Scientist: The target is a ferrous iron transporter FeoA-like domain-containing protein from Bacillota.

Its sequence: MFGRRSRWRRGWGGGRRAARAGGARTVADLAPAEKAAVLGLAPAAPRDLNKLMALGVLPGAPLTLLQRSPSLVVQVGETVLALDEKIARTILVGPSLEG

The starting nanobody, numbered sequentially along the chain: QVQLVESGGGLVQAGGSLRLSCAASGNISSPHKMGWYRQTPGSQRELVATIKVGDPSYAGNTNYVDSVKGRFTISGDNAKNTVYLQMSSLKPEDTAVYYCNLEEKIDDTSIRQLYWGQGTQVTVSS

Structure prediction before any mutation:
């Protein structure tokens, strides 16, 4: 009688489409050339957060990952930034912007 | 605002030499890192060489990808905010667009801002 809990086993990540890592994704999860909107910034050192915001990394801003190696390189507006992985994980992003 | 202007590209026979120059202008923090990347169609930009600029010791502050070691030399002129890439013993596989890059650290963060030149074509014929 102990079933598989399939009745209320709702998928993780607010559904079954965790493959895209929707609202839980960060810049570190983007593929090369992938574009996504910034959702927000996770808690991190205030100096890093303040500088990211001053450089245009703000909720709603489109962001493109240009390069993963040797460091993560992103474009936000006309600004190009190289980020280490720790900082990249603080930048929350939405689903890919397909156009 | 930083601008980078490359020069010195062109067509050269295998075994030949070229010298690339990259002049940086604008408000540039010191120290910073400059370098050369190259790209062929359909590929990502590949690092070629870097040099730290504004460091009192230029020697030992260079880095090269293995495929160019012994053939390419990066150097700098702090007074002119210019770096050079001396390319010798050129091979057809060195054919690419060469981009100058400047990387400066933003304050006391690990965030770095990147600037790119428009690129200069190097073509090595066999």
């Amino acid at each position: 009688m102990f079933g598989r809990r399939s009745r209320w086993r709702r998928g993780w990540g607010g559904g079954r489409r965790a493959a895209r890592a929707g609202g839980a994704r960060t810049v570190a999860d983007l593929a090369p050339a992938e574009k996504a909107a910034v959702l927000g910034l996770a808690p991190a050192a205030p100096r890093d957060l303040n500088k990211l915001m001053a450089l245009g990394v703000l909720p709603g801003a489109p962001l493109t990952l240009l390069q993963r190696s040797p460091s993560l390189v992103v474009q936000v507006g006309e600004t190009v930034l190289a980020l280490d992985e720790k900082i990249a994980r603080t930048i929350l992003v939405g689903p890919s912007l397909e156009g | 605002q930083v601008q980078l202007v490359e020069s010195g590209g062109g067509l050269v026979q295998a075994g030949g030499s070229l010298r690339l120059s990259c002049a940086a202008s604008g408000n540039i923090s010191s120290p910073h890192k400059m370098g050369w990347y190259r790209q062929t169609p359909g590929s990502q930009r590949e690092l070629v060489a870097t040099i730290k600029v504004g460091d009192p010791s230029y020697a030992g502050n260079t880095n090269y990808v293995d495929s160019v070691k012994g053939r390419f030399t990066i150097s700098g002129d702090n007074a002119k905010n210019t770096v050079y890439l001396q390319m010798s013993s050129l091979k057809p596989e060195d054919t690419a667009v060469y981009y100058c890059n400047l990387e400066e650290k933003i304050d006391d963060t690990s965030i770095r801002q990147l600037y790119w030149g428009q690129g200069t074509q190097v073509t090595v014929s066999s």

All structures and binding outcomes here are computed predictions, and none has been measured.

What happens in the first round, with I106N and Q113M in CDR3?

Colleague: The pair is disfavored by the calculation. The binder's Ile106 rested against target Lys51 and its Gln113 against target Leu81. The variant cannot be placed reliably, so the cause is unclear, and the starting design remains the incumbent.

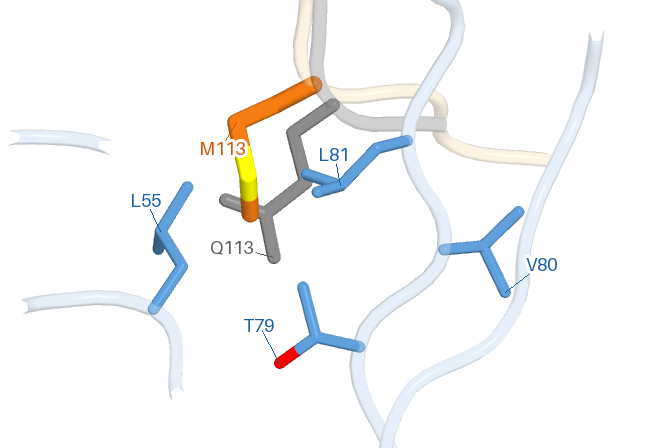
Q113M near target Leu55, Val80 and Leu81, with the old side chain gray, the new one orange and target residues blue. Only one of the repeated predictions is pictured each time, with dashes for its possible hydrogen bonds; the description keeps to bonds found in a majority of the models.

Scientist: What about D108G and L114V, in the same loop?

Colleague: That is a predicted gain, and both edits carry forward. Val114 keeps the backbone hydrogen bond to target Val80, and its packing shifts from Val73, Val80 and Ala82 to Val80, Leu81 and Ala82. Valine's branched shape may suit pairing with that strand. Gly108 only grazes target Arg47, where the aspartate packed. Binder Asp107 loses its salt bridge to target Lys51, while framework Leu47 gains contact with target Pro70. Neither edit can be credited alone.

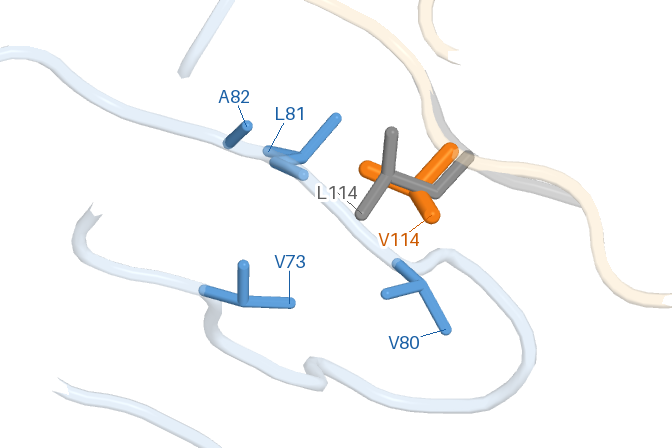
L114V beside target Val73, Val80, Leu81 and Ala82.

Scientist: And K33L in CDR1 with R112A in CDR3?

Colleague: Predicted binding is about the same, so neither is kept. Binder position 33 has no lasting target contact either way. Ala112 gives up the arginine's packing on target Ala82 but keeps the backbone hydrogen bond to it, suggesting the arginine side chain adds little.

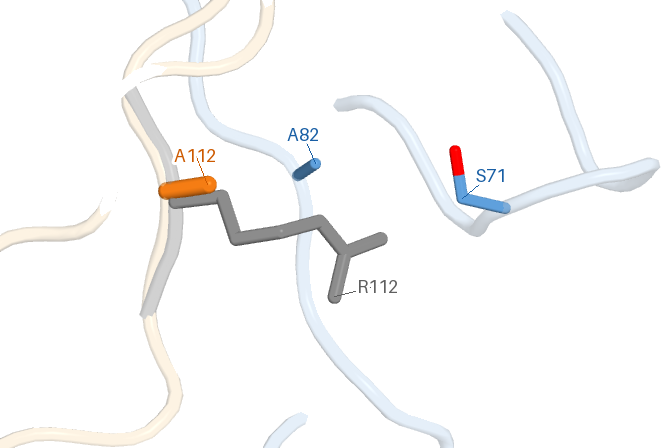
R112A near target Ser71 and Ala82.

Scientist: How do G108W, T109Y and V114F fare?

Colleague: They are strongly disfavored by the calculation. The incumbent has Gly108 and Thr109 by the target helix bearing Arg47 and Asp48, and Val114 against the strand. Three aromatic rings may crowd these surfaces, but no dependable pose emerges to show it.

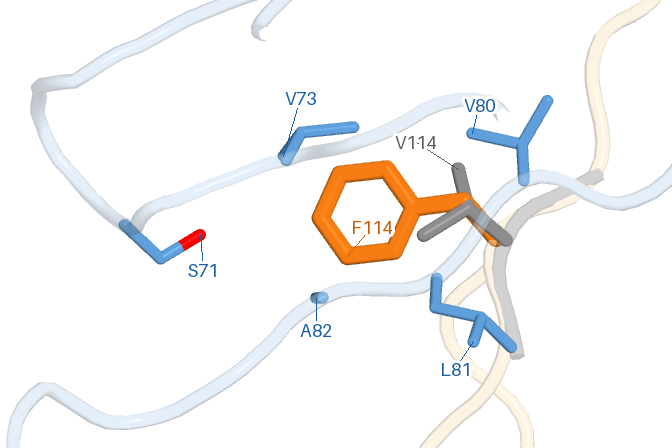
V114F laid onto the earlier design's pose, near target Val73, Val80, Leu81 and Ala82.

Scientist: Suppose K33L comes with I106F?

Colleague: The calculation is essentially indifferent, and the incumbent stays. Leu33 again makes no steady contact. Phe106 lies on target Lys51, as the isoleucine did, and also reaches Leu55. The ring appears to fit without offering an advantage.

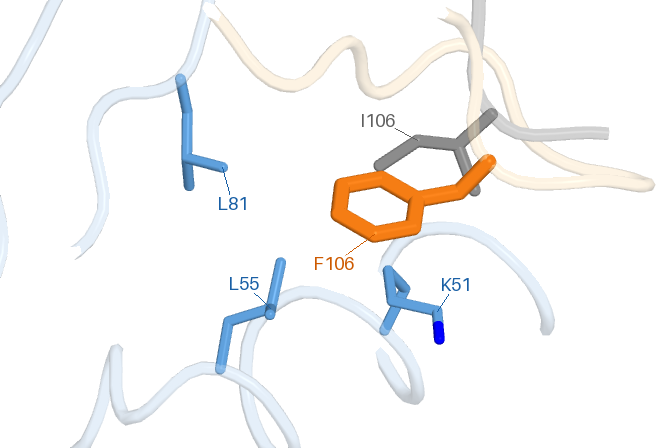
I106F beside target Lys51, Leu55 and Leu81.

Scientist: What of K33L with S110G and R112Y?

Colleague: This set is predicted to improve binding and becomes the incumbent. Gly110 loses the serine's side-chain hydrogen bond to target Asp48, keeps the backbone one, and adds a backbone bond to target Asp84. Tyr112 retains the arginine's contacts with target Ala82, and also packs against Asp84 and hydrogen-bonds to it. Glycine may let the loop settle closer while tyrosine covers more surface. Leu33 still has no steady contact, so the CDR3 pair is the likelier source.

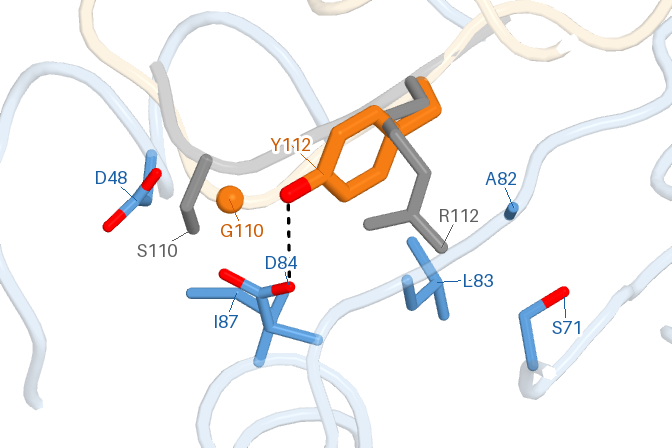
R112Y and S110G among target Asp48, Ala82, Leu83 and Asp84.

Scientist: Next, E103H and G110Y in CDR3?

Colleague: A large predicted loss. The binder's Glu103 hydrogen-bonded to target Ser71 and touched Ala82, while Gly110 bridged target Asp48 and Asp84. Tyrosine may be too large for that gap, though the new pose is too uncertain to separate the edits.

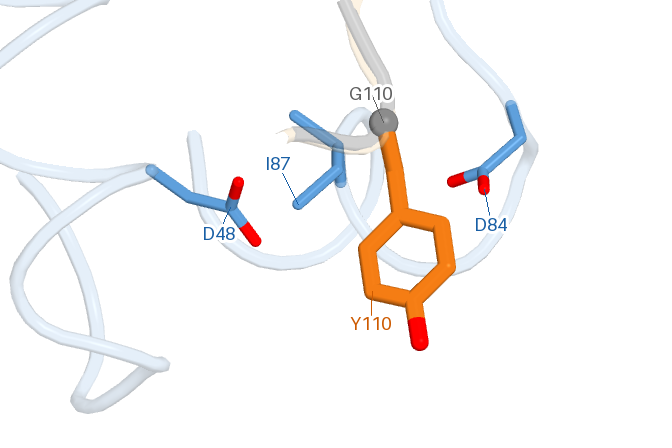
G110Y near target Asp48, Asp84 and Ile87.

Scientist: What do I106F, Y112A and Q113E do together?

Colleague: They are predicted to impair binding severely. Phe106 still packs on target Lys51, and Glu113 meets target Thr79 where the glutamine skimmed Val80. Ala112 keeps only its backbone bond to target Ala82, losing the ring's packing and the bond to Asp84. Gly110 also lets go of target Asp48. Since I106F was tolerated earlier, suspicion falls on the other edits.

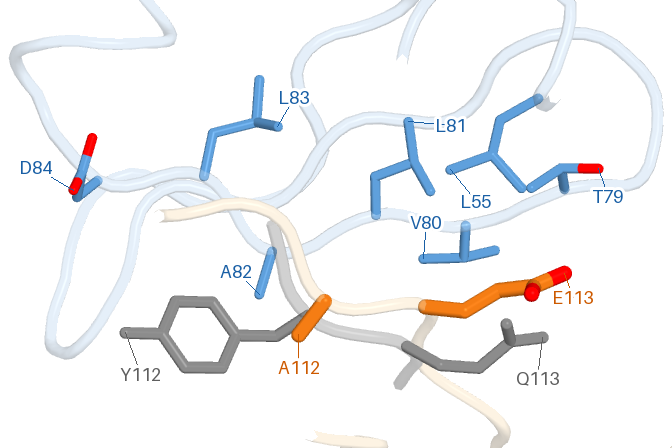
Y112A and Q113E along target Thr79 to Asp84.

Scientist: And I106L with Y112E?

Colleague: The calculation disfavors them heavily, and gives no trustworthy pose. Ile106 lay on target Lys51 and Tyr112 bonded to target Asp84. A glutamate beside that aspartate could be repelled, but this is only an inference.

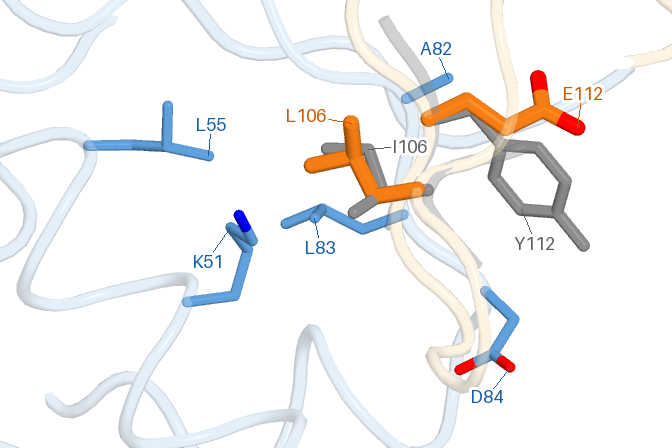
Y112E and I106L near target Lys51, Ala82 and Asp84.

Scientist: How about G108R and G110V?

Colleague: The predicted loss is large. Arg108 packs on target Arg47 and makes a backbone hydrogen bond to it, more than the glycine did. Val110 keeps the bond to target Asp48 and touches Ile87, but both Gly110's and Tyr112's hydrogen bonds to target Asp84 disappear. The new contacts, including a restored salt bridge from binder Asp107 to target Lys51, apparently cannot compensate.

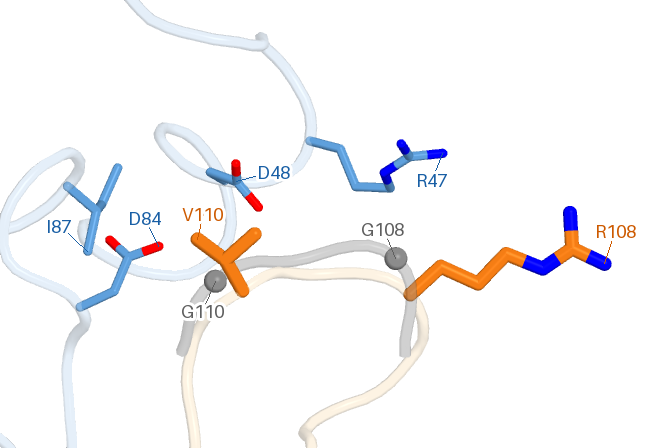
G110V and G108R near target Arg47, Asp48, Asp84 and Ile87.

Scientist: What comes of D107E, T109D and I111V?

Colleague: They are predicted to impair binding. Asp107 only brushed target Arg47, whereas Glu107 packs on Lys51 and brings its negative charge close to Asp48. Asp109 loses the threonine's packing on target Arg47. Ile111 nestled among target Asp48, Lys51, Leu52, Leu81 and Leu83, but the shorter valine reaches just Leu83 and Ile87. Repulsion and an underfilled pocket could both contribute.

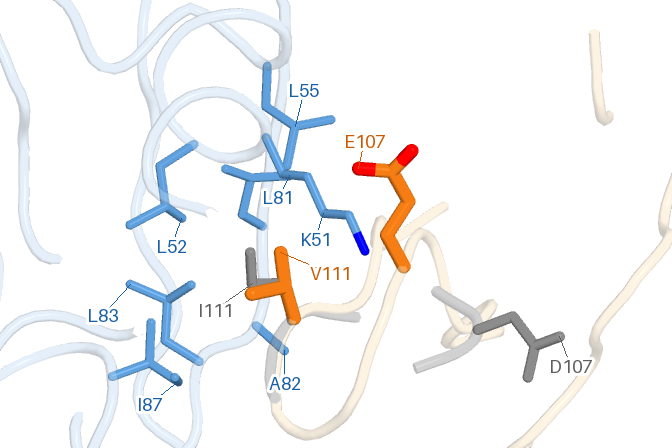
I111V and D107E near target Lys51, Leu52, Leu83 and Ile87.

Scientist: What if the edits are I106R and Y112F?

Colleague: That brings a steep predicted loss. Arg106 leaves target Lys51 for a salt bridge with Asp84. Phe112 keeps its contacts with target Ala82 but, lacking the hydroxyl, cannot make tyrosine's hydrogen bond to Asp84. Gly110's bond to target Asp48 goes too. The hydroxyl may matter, or the arginine may distort the loop.

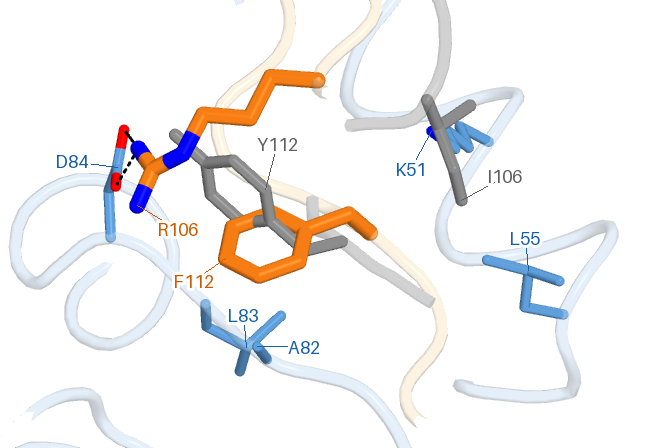
Y112F and I106R near target Lys51, Ala82 and Asp84.

Scientist: And D107Q with Y112N?

Colleague: These are strongly disfavored by the calculation. Gln107 gains a backbone hydrogen bond to target Arg47. Asn112 holds on to target Ala82 but makes no contact with Asp84, and framework Tyr37 stops packing on target Gln67. A short polar side chain seems a poor substitute for tyrosine.

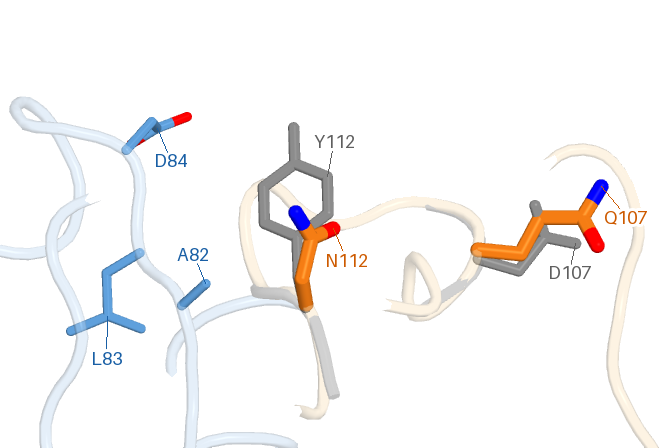
Y112N and D107Q, shown with target Ala82, Leu83 and Asp84.

Scientist: Where do I111L and Q113D lead?

Colleague: To a predicted gain, making this the incumbent. Leu111 keeps the isoleucine's contacts with target Asp48, Lys51, Leu52 and Leu83, dropping Leu81. Asp113 skims target Leu81 instead of Val80. Tyr112 now also packs on target Leu83, while Val114 loses its backbone bond to Val80. Leucine may seat the loop better, but the contacts do not clearly explain the gain.

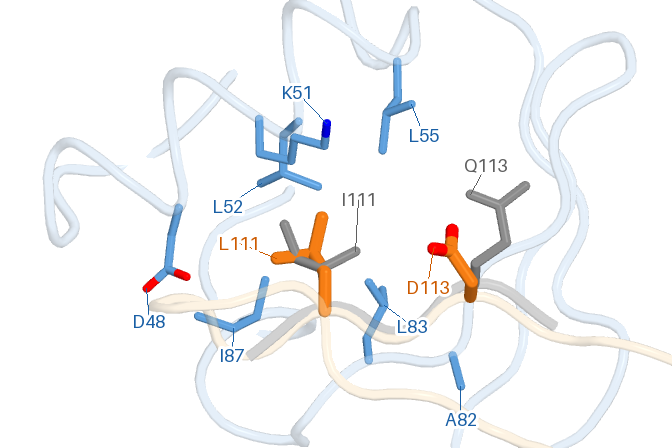
I111L and Q113D near target Asp48, Lys51, Leu52 and Leu83.

Scientist: What about G110S, L111I and Y112A?

Colleague: They are predicted to impair binding sharply. Ser110 keeps the backbone bond to target Asp48 and touches Ile87, but loses the bond to Asp84. Ile111 regains target Leu81, and Ala112 is left with only its backbone bond to target Ala82. Both positions thus release Asp84, a plausible cause.

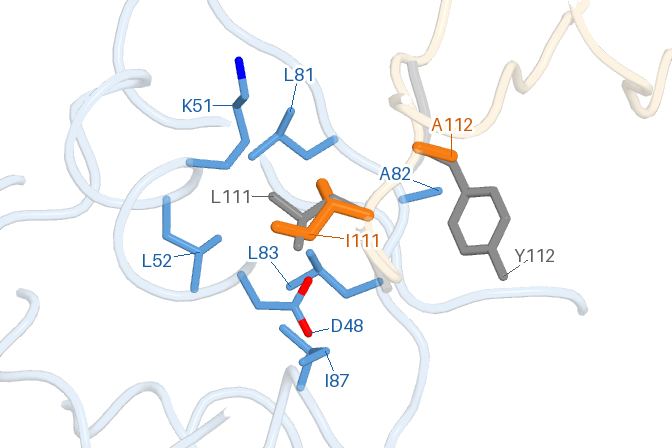
L111I and Y112A near target Leu52, Leu81, Ala82 and Leu83.

Scientist: And I106V, G108L and D113N?

Colleague: A large predicted loss, with no reliable placement. In the incumbent, Ile106 packs on target Lys51, Gly108 grazes Arg47 and Asp48, and Asp113 brushes Leu81. Leucine may restrict a bend that glycine allows, but such light contacts explain little.

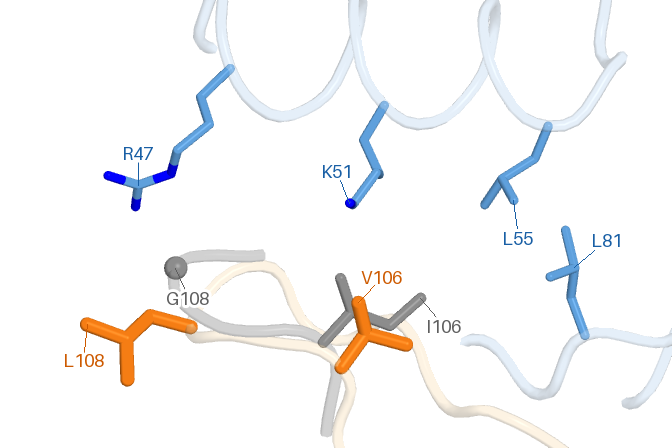
G108L and I106V near target Arg47, Lys51 and Leu55.

Scientist: How does T50S in CDR2 fare with Y112P?

Colleague: The calculation strongly disfavors the pair. Ser50 loses the threonine's packing on target Pro70. Pro112 touches only target Leu81, having neither a ring that reaches Asp84 nor a backbone NH to donate to the strand. The binder shifts, breaking the hydrogen bonds from its Tyr37 and Glu103 to target Gln67 and Ser71.

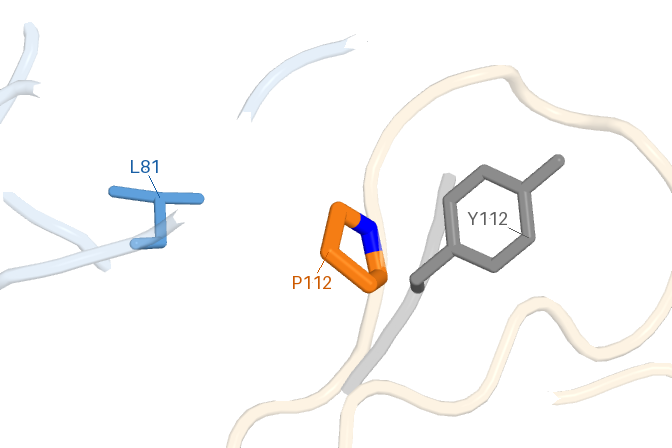
Y112P beside target Leu81, with the old binder laid onto the new pose.

Scientist: What happens with L111F, Y112V and D113N?

Colleague: They are predicted to impair binding greatly, and the pose is uncertain. Asp113 had little contact, but Leu111 sat against target Leu52 and Leu83, and Tyr112 spanned Ala82 to Asp84. Phenylalanine may overfill the first site while valine leaves the second uncovered.

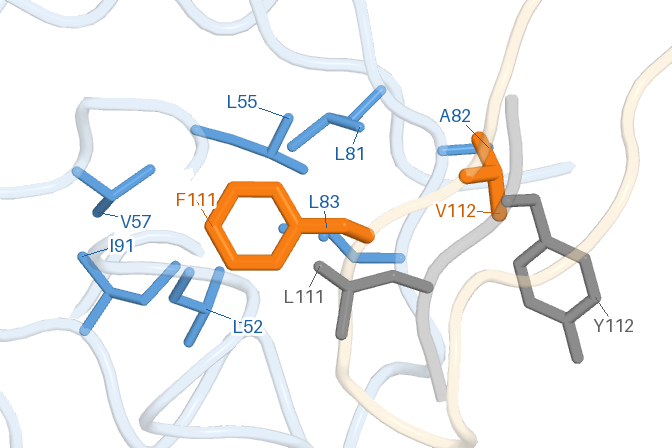
L111F and Y112V laid onto the earlier design's pose, near target Leu52, Leu81, Ala82 and Leu83.

Scientist: And G110L with L111F?

Colleague: The predicted loss is again large, without a credible pose. Both edits add bulk, where Gly110 linked target Asp48 to Asp84 and Leu111 packed between helix and strand. Crowding is a reasonable guess.

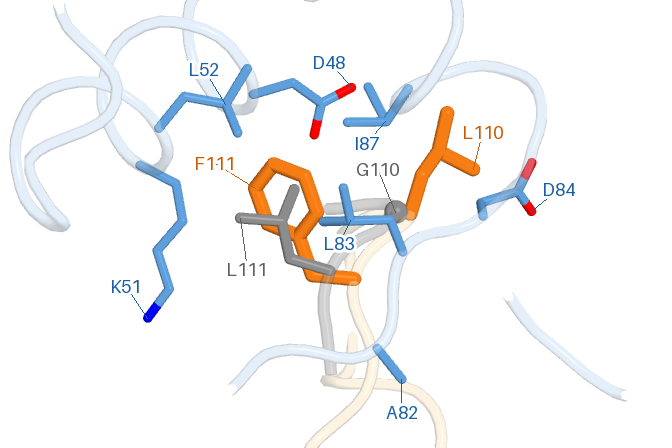
L111F and G110L among target Asp48, Leu52, Leu83 and Asp84.

Scientist: Which design comes out best overall?

Colleague: The one carrying K33L, D108G, S110G, I111L, R112Y, Q113D and L114V. It is predicted to bind far better than the start, with a confidently modelled interface.

Its sequence: QVQLVESGGGLVQAGGSLRLSCAASGNISSPHLMGWYRQTPGSQRELVATIKVGDPSYAGNTNYVDSVKGRFTISGDNAKNTVYLQMSSLKPEDTAVYYCNLEEKIDGTGLYDVYWGQGTQVTVSS

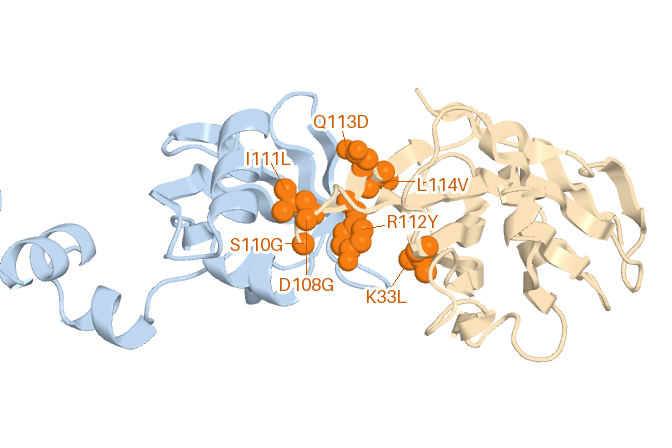
The final complex, with the target pale blue, the binder pale orange and side chains that differ from the start as orange spheres.

Scientist: So what does this target want from a binder?

Colleague: The predictions favor a CDR3 that lies along the target's Val80 to Leu83 strand and reaches the neighboring helix. At its center, they favor glycine at binder position 110, bonding through its backbone to target Asp48 and Asp84; leucine at 111, against Leu52 and Leu83; and tyrosine at 112, pairing with Ala82 and bonding to Asp84.

Around these, they favor glycine at 108, a compact hydrophobic residue at 114, and isoleucine at 106, where phenylalanine is also tolerated. Binder Tyr37, Leu47, Thr50 and Glu103 support the interface at target Gln67, Pro70 and Ser71.

The predictions argue against bulk at 108 or 110, a smaller or aromatic residue at 111, replacing Tyr112, and new acidic groups near target Asp48 or Asp84. Because the edits came in groups, each of these preferences remains an inference.